# Interface mutations in an antibody Fv modelled against SdhE

The starting design is an antibody Fv that sits on a largely helical surface of the bacterial FAD assembly factor SdhE, which it meets mainly through CDR-H2, CDR-H3 and CDR-L3.

Target sequence: MRRYILGAHANIEKDRGLDDRRKRLLYRANHCGMKENDVLLGRFAHARLPELSEGEVDLFENIMNHSDNDLYNWLTGREPTPDFVDSPVLRQIKEFNEKS

Starting design: VH: EVQLVQSGAEVKKPGSSVKVSCKASGYTFSSYDMSWVRQAPGQGLEWMGEIDPRTGVTYYAQKFQGRVTITADESTSTAYMELSSLRSEDTAVYYCARLNKNENMYMDYWGQGTLVTVSS VL: NFMLTQPHSVSESPGKTVTISCTRSSGSIGSNNVQWYQQRPGSAPTTVIYRNGERPSGVPDRFSGSIDSSSNSASLTISGLKTEDEADYYCQSVDLEAPNSVFGGGTKLTVL

Computed backbone of the complex, before any changes:
Amino acid sequence: MRRYILGAHANIEKDRGLDDRRKRLLYRANHCGMKENDVLLGRFAHARLPELSEGEVDLFENIMNHSDNDLYNWLTGREPTPDFVDSPVLRQIKEFNEKS
Amino acid sequence: EVQLVQSGAEVKKPGSSVKVSCKASGYTFSSYDMSWVRQAPGQGLEWMGEIDPRTGVTYYAQKFQGRVTITADESTSTAYMELSSLRSEDTAVYYCARLNKNENMYMDYWGQGTLVTVSS
Amino acid sequence: NFMLTQPHSVSESPGKTVTISCTRSSGSIGSNNVQWYQQRPGSAPTTVIYRNGERPSGVPDRFSGSIDSSSNSASLTISGLKTEDEADYYCQSVDLEAPNSVFGGGTKLTVL
Repeated sequence: MRRYILGAHANIEKDRGLDDRRKRLLYRANHCGMKENDVLLGRFAHARLPELSEGEVDLFENIMNHSDNDLYNWLTGREPTPDFVDSPVLRQIKEFNEKS
Repeated sequence: EVQLVQSGAEVKKPGSSVKVSCKASGYTFSSYDMSWVRQAPGQGLEWMGEIDPRTGVTYYAQKFQGRVTITADESTSTAYMELSSLRSEDTAVYYCARLNKNENMYMDYWGQGTLVTVSS
Repeated sequence: NFMLTQPHSVSESPGKTVTISCTRSSGSIGSNNVQWYQQRPGSAPTTVIYRNGERPSGVPDRFSGSIDSSSNSASLTISGLKTEDEADYYCQSVDLEAPNSVFGGGTKLTVL
């Protein structure tokens, strides 16, 4: 399983360290259903996805599986983030967008 | 004003390669992805791939995987598409198109097109 | 992977209204935004609709777009047809799984 991923890693070093999974997540983050979420998630993914650990990429993918409306409300502070959703990566996304 | 100006028409032999350029002006080149789309005579539009000029990340249509290489040079604000192992069915007009920054990822500005003719 | 199917051609008289359909073969039409491009003979395409129904600046409001989940399709509607509307029209969406951009086969609009 991991050997096949390593073949994709050779291409990712040429593509600035992105494997096929991270490239798909970057594409998803830039094609959200809401233009606001394209900005909130897409800019973070562009800047940070190459540097995230495998565990952090797992967390990012789980975040992306929530509805666009819920993500918008949580990321902008319109609604508090539920405990079962909160994670280190979600907090990184919030911080990234506050700095920007 | 945003402009995408492509290199001129080319006539190629089967088996050779072609490299089409797309020089961008009127915007920050690295802030927008650049897409490549071709159109064979009398046919529809066919997406070939795209590049993020800031990172060099590329996406290719599976049909062209292994034959197409898309690159970008930030210093000249120019994107390139190279297609190798050309065949007569590769005869087409090749377009570059900028992907909109508001992340609809629609192609908001198009180059004028470059006719590539592959003839034996 | 999905396909977008358009009628090959449509025609209508000046001043009338035409609708061009764009049917998605698998998955929901609403899963990804649909764009529409106009290509006049000898010219590069230009955008007339993005995000299902939004018009870029400079596109007249007689161009409108919509989606319909029951038929799994998008539609471009052009009212008050003018002779300059004679062109090929392409719908487009993205396939997030590939990933790639998907174009419909194109529709030739003739204005008689």

Residues are numbered sequentially along each chain. In CDR-H2, heavy Asp52, Arg54 and Thr55 gather around target His46, while heavy Val57, Thr58 and Tyr59 meet target Lys23. Light Val94, Leu96 and Pro99 join heavy Tyr59 around target Tyr27. Heavy Met105 lies against target Asn30 and His31, and light Arg51 against target Lys35.

All structures and mutational effects come from computation, and none has been measured experimentally. Each mutant is made from and compared with the reference, the best design up to that point.

## 1. Heavy Met105→Gly

Heavy Met105, in CDR-H3, rests against target Asn30 and His31. Replacing it with glycine is predicted to diminish binding. The mutant cannot be placed reliably, but removing the side chain probably leaves this patch uncovered and loosens the loop.

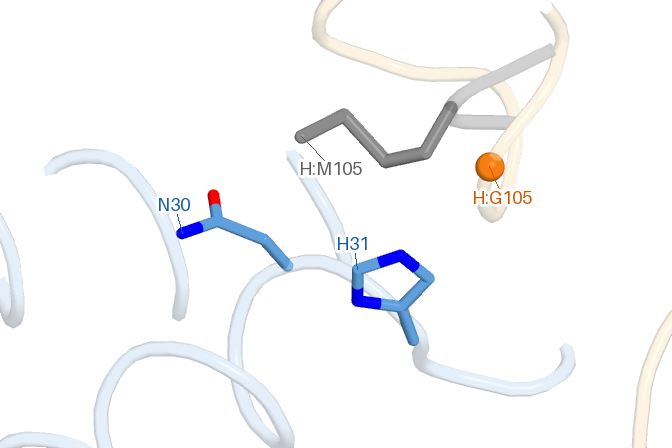
Heavy Met105→Gly is overlaid on the reference pose near target Asn30 and His31, with the old side chain gray, the new residue orange and the target residues blue. The close-ups each come from a single predicted structure, whose polar contacts are dashed; some don't hold up in repeat predictions, and the text doesn't count them.

## 2. Heavy Tyr59→Ile

Heavy Tyr59 hydrogen-bonds to the backbone of target Lys23 and lies against Lys23 and Tyr27. With isoleucine, predicted affinity is far lower. No dependable pose emerges, although a branched aliphatic side chain can supply neither the hydroxyl nor the flat ring that these contacts appear to need.

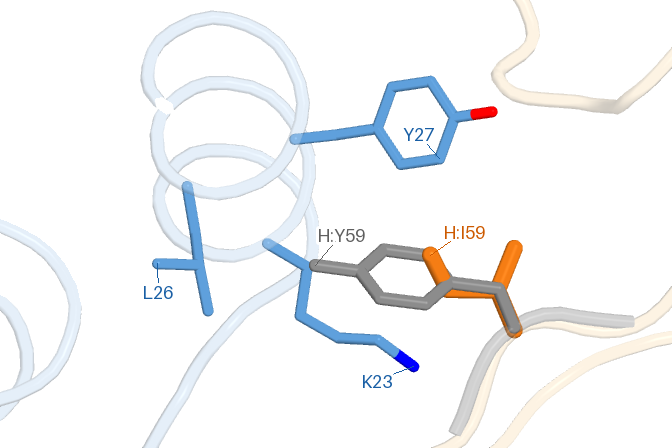
Heavy Tyr59→Ile is overlaid on the reference pose beside target Lys23, Leu26 and Tyr27.

## 3. Heavy Gly56→Ala/Tyr59→Arg

Heavy Gly56 only grazes target Asp15, whereas heavy Tyr59 engages target Lys23 and Tyr27. The double mutant is expected to be a much weaker binder, and its placement is uncertain. Losing the tyrosine is a plausible cause given mutant 2, and arginine might be repelled by target Lys23, but the alanine could also contribute.

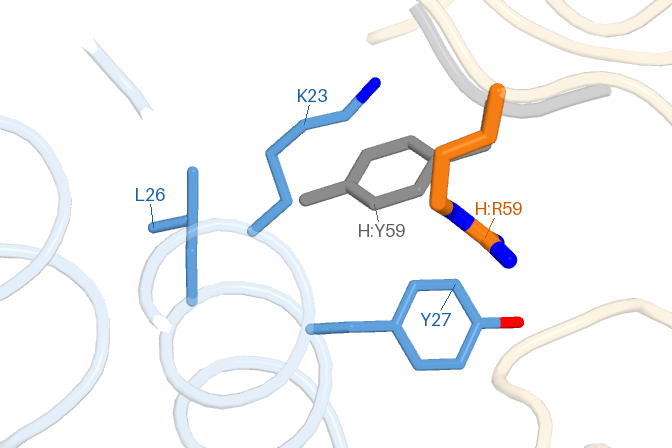
Heavy Tyr59→Arg is overlaid on the reference pose beside target Lys23, Leu26 and Tyr27.

## 4. Heavy Val57→Gln

Heavy Val57 nestles against target Leu18 and Lys23. Glutamine is expected to reduce affinity sharply. Its contacts cannot be assigned with confidence, but a longer, polar side chain likely suits the leucine and the lysine's hydrocarbon stem poorly.

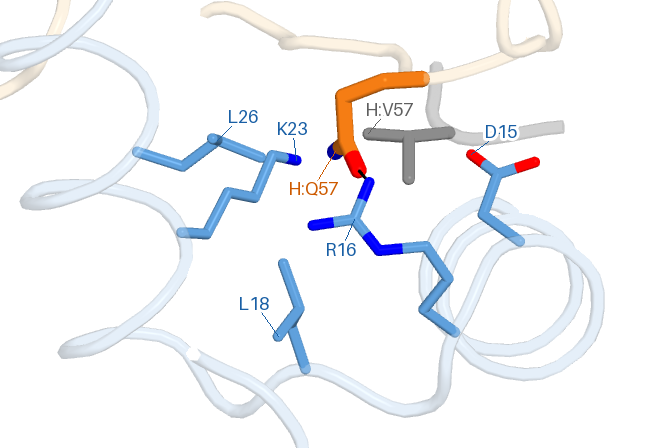
Heavy Val57→Gln is shown with target Asp15, Arg16, Leu18, Lys23 and Leu26.

## 5. Light Pro99→Met

Light Pro99, in CDR-L3, contacts target Tyr27. Methionine leaves predicted affinity about the same and is not carried forward. It reaches target Lys23 and Arg24 as well as Tyr27, and light Asn100 gains a backbone hydrogen bond to target Tyr27. The loss of proline's rigidity may offset these additions.

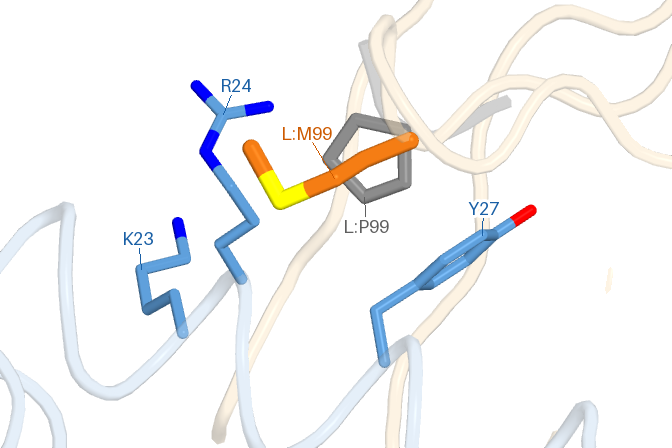
Light Pro99→Met is shown with target Lys23, Arg24 and Tyr27.

## 6. Heavy Thr55→Gln

Heavy Thr55 lies against target Arg16 and His46. The modelled interface deteriorates with glutamine. There is no trustworthy pose to explain why, though a flexible amide may fit less readily here than compact threonine.

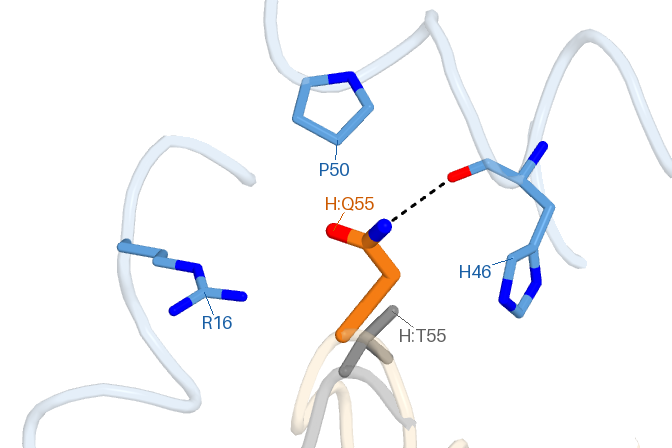
Heavy Thr55→Gln is shown with target Arg16, His46 and Pro50.

## 7. Heavy Thr55→Leu

The same threonine, touching target Arg16 and His46, becomes leucine. This mutation is predicted to boost binding, and the mutant becomes the reference. Leucine keeps the His46 contact but gives up Arg16, while light Asn100 gains a backbone hydrogen bond to target Tyr27. That bond brings no net gain in mutant 5, so better nonpolar packing against the histidine ring is the likelier explanation.

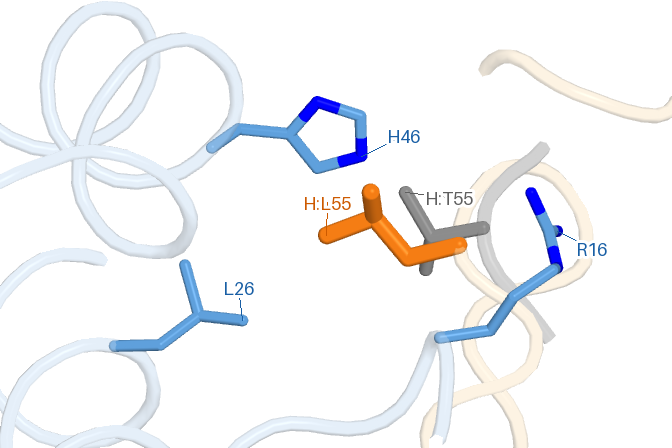
Heavy Thr55→Leu is shown with target Arg16, Leu26 and His46.

## 8. Heavy Glu103→Trp/Met105→Leu

In CDR-H3, heavy Glu103 skims target Lys35 and Asp38, and heavy Met105 covers target Asn30 and His31. Together the mutations are expected to reduce affinity. Tryptophan reaches target Asn30 and His46, leucine retains only His31, and light Asn100 loses its bond to target Tyr27. The bulky ring may disturb the fit, but neither mutation is tested alone.

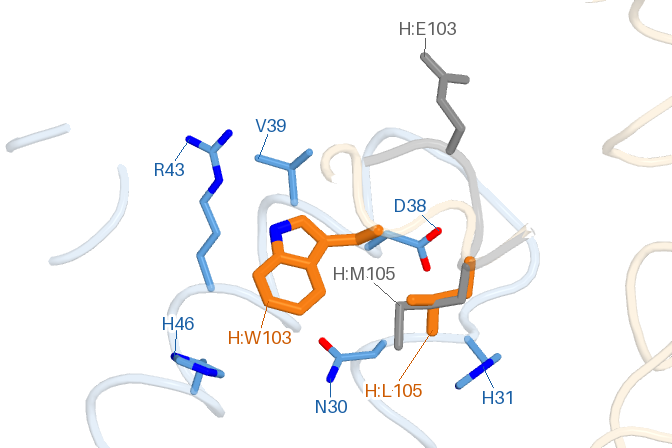
Heavy Glu103→Trp/Met105→Leu is shown near target Asn30, His31, Asp38 and His46, with the reference overlaid on the mutant pose.

## 9. Heavy Met105→Phe

Heavy Met105, against target Asn30 and His31, now becomes aromatic. Predicted affinity is essentially unchanged, and the reference keeps methionine. Phenylalanine touches the same residues, which suggests that either large nonpolar side chain can span this patch.

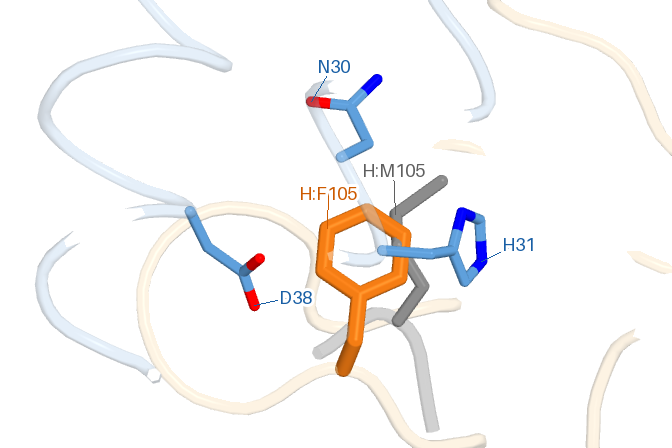
Heavy Met105→Phe is shown near target Asn30, His31 and Asp38, with the reference overlaid on the mutant pose.

## 10. Heavy Asp52→Thr

Heavy Asp52 hydrogen-bonds to target His46. The threonine mutant is expected to be a weaker binder. Threonine makes only glancing contact with the histidine, so the lost bond is a likely cause. Elsewhere, light Arg51 moves from target Lys35 to Met34, and light Asn100 loses its bond to target Tyr27.

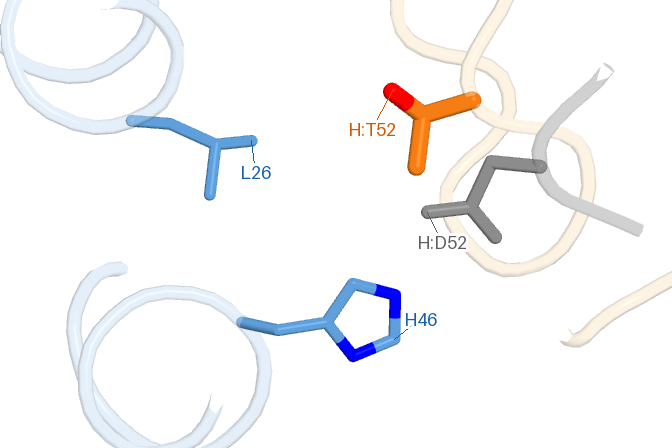
Heavy Asp52→Thr is shown with target Leu26 and His46.

## 11. Heavy Arg54→Ser

In the reference, heavy Arg54 leans on target His46. Serine is expected to enhance affinity and joins heavy Leu55 in the new reference. It forms a hydrogen bond to the histidine. A short polar side chain probably gains from this directed interaction while giving up less flexibility than arginine does.

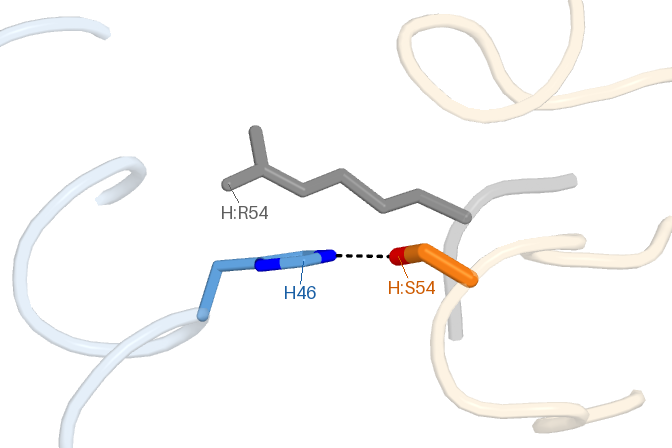
Heavy Arg54→Ser is shown with target His46.

## 12. Heavy Leu55→Tyr

Heavy Leu55 rests on target His46. With tyrosine, the modelled interface deteriorates severely. Yet the new residue contacts target His46 and Pro50 and hydrogen-bonds to the His46 backbone, and light Arg51 no longer holds its positive charge close to target Lys35. These contacts do not explain the result, although the ring may be too large to fit without strain.

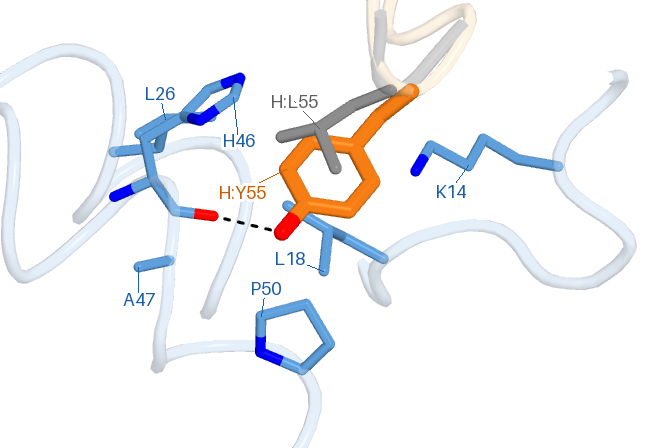
Heavy Leu55→Tyr is shown among target residues including Leu18, Leu26, His46 and Pro50.

## 13. Heavy Asp52→Ser

Heavy Asp52, still hydrogen-bonded to target His46, becomes serine. Predicted affinity is much lower. Serine scarcely reaches the histidine. As with threonine, a small hydroxyl side chain seems to give up the bond without offering useful packing in return.

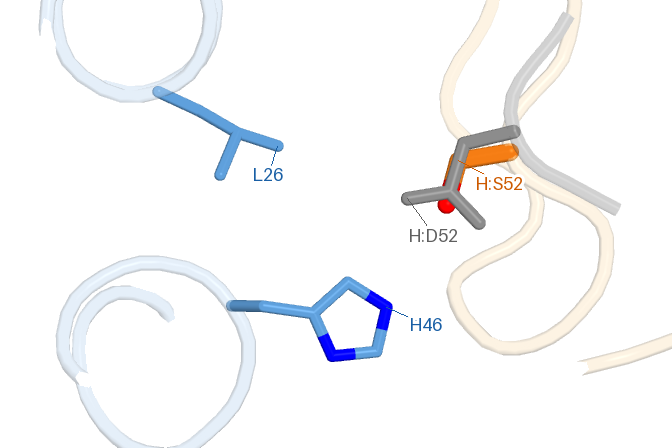
Heavy Asp52→Ser is shown with target Leu26 and His46.

## 14. Heavy Asp52→Ile/Asn104→Gly

Heavy Asp52 bonds to target His46, and heavy Asn104 makes a backbone hydrogen bond to target Asp38. The double mutant is expected to be a stronger binder and becomes the reference.

Both bonds disappear. Isoleucine instead settles against target Leu26, glycine brushes target Lys35 and Asp38, and heavy Glu103 gains a salt bridge to target Lys35. Isoleucine may replace the lost bond with hydrophobic contact in a way that serine and threonine cannot, while glycine may let CDR-H3 reposition the glutamate. The gain cannot be assigned to either mutation alone.

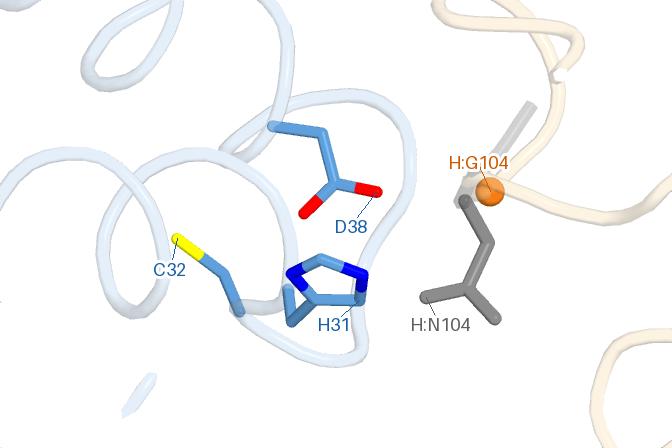
Heavy Asn104→Gly is shown with target His31, Cys32 and Asp38.

## 15. Heavy Ser54→Val

Heavy Ser54 hydrogen-bonds to target His46. Valine is predicted to diminish binding. Like the original arginine, it touches the histidine without bonding to it, which supports the inference that the hydrogen bond is what favors serine.

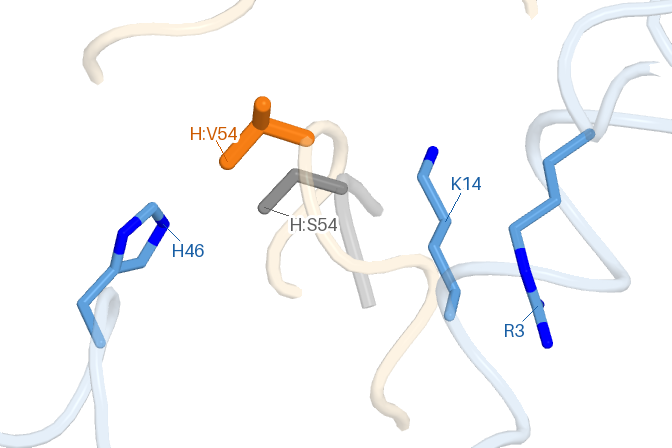
Heavy Ser54→Val is shown with target Arg3, Lys14 and His46.

## 16. Heavy Gly56→Tyr

Heavy Gly56 has only marginal contact with target Asp15. Tyrosine is expected to reduce affinity. The pose shifts, and even this large side chain merely grazes target Lys14 and Asp15. Glycine may serve mainly to allow the CDR-H2 turn that positions its neighbors.

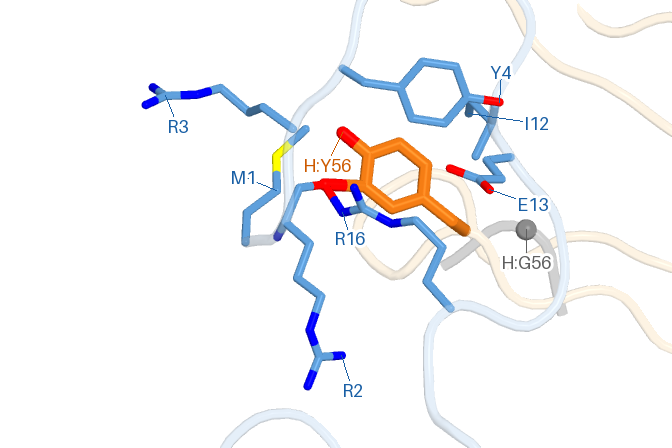
Heavy Gly56→Tyr is shown with target residues including Arg3, Tyr4, Ile12, Glu13 and Arg16.

## 17. Heavy Leu55→Val

Heavy Leu55, in contact with target His46, is shortened to valine. The modelled interface deteriorates. Valine still touches the histidine, so no lost partner accounts for the difference. Its shorter, β-branched side chain may cover the ring less well.

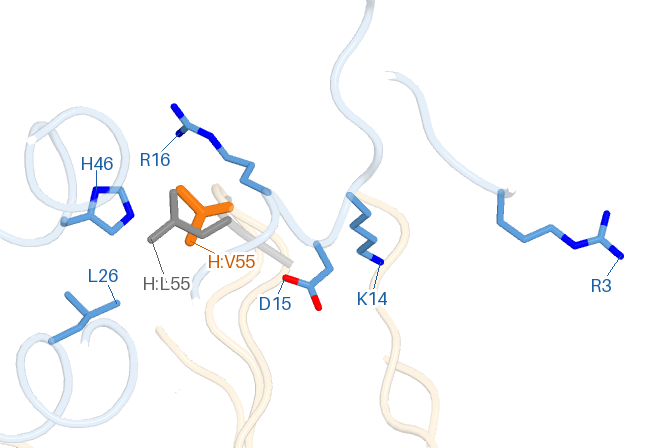
Heavy Leu55→Val is shown with target residues including Arg16, Leu26 and His46.

## 18. Heavy Thr58→Glu

Heavy Thr58 hydrogen-bonds through its backbone to target Lys23. Predicted affinity is lower with glutamate. The backbone bond persists, and no salt bridge to the lysine appears. The contacts leave the decline unexplained, though threonine may better support the local backbone shape.

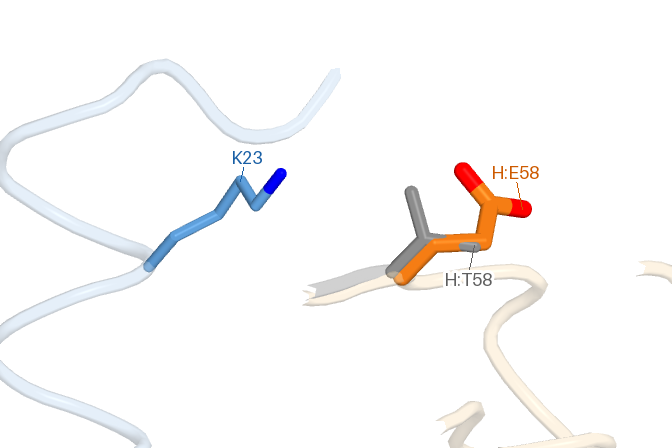
Heavy Thr58→Glu is shown with target Lys23.

## The final design and what SdhE favors

The best design is mutant 14, which carries heavy Asp52→Ile/Arg54→Ser/Thr55→Leu/Asn104→Gly and an unchanged light chain. It is expected to be a much stronger binder than the starting design, and its interface is modelled with confidence.

Final design: VH: EVQLVQSGAEVKKPGSSVKVSCKASGYTFSSYDMSWVRQAPGQGLEWMGEIIPSLGVTYYAQKFQGRVTITADESTSTAYMELSSLRSEDTAVYYCARLNKNEGMYMDYWGQGTLVTVSS VL: NFMLTQPHSVSESPGKTVTISCTRSSGSIGSNNVQWYQQRPGSAPTTVIYRNGERPSGVPDRFSGSIDSSSNSASLTISGLKTEDEADYYCQSVDLEAPNSVFGGGTKLTVL

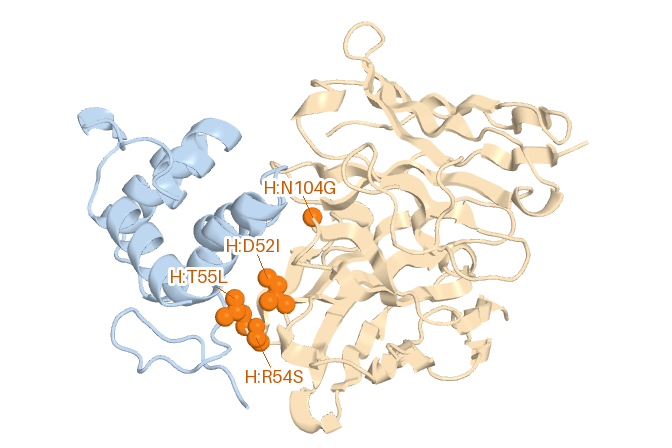
The final complex is shown with SdhE pale blue, the Fv pale orange and the side chains that differ from the start as orange spheres.

The predictions favor a closely fitted CDR-H2. At target His46, they prefer a small hydrogen-bonding side chain at heavy 54 and a medium-sized aliphatic one, leucine, at heavy 55. Heavy 52 does best as isoleucine against target Leu26, at least alongside heavy Gly104, and otherwise aspartate outperforms serine and threonine. Compact, nonpolar heavy Val57 and aromatic heavy Tyr59 appear to anchor the loop on target Leu18, Lys23 and Tyr27.

Beyond that loop, the favored model covers target Tyr27 and His31 with nonpolar light Val94 and Leu96, and either methionine or phenylalanine at heavy 105 spans target Asn30 and His31. Polar contacts complete the interface, pairing heavy Glu103 with target Lys35, heavy Asn102 with target Arg43, and light Asn33 with the backbone of target Gly33.

In the heavy chain, the predictions argue against glutamine at 55 or 57, tyrosine at 55 or 56, valine at 54 or 55, glutamate at 58, and removal of the ring at 59 or the side chain at 105. Overall, they favor side chains matched in size and polarity to their site over those that simply touch more of the target.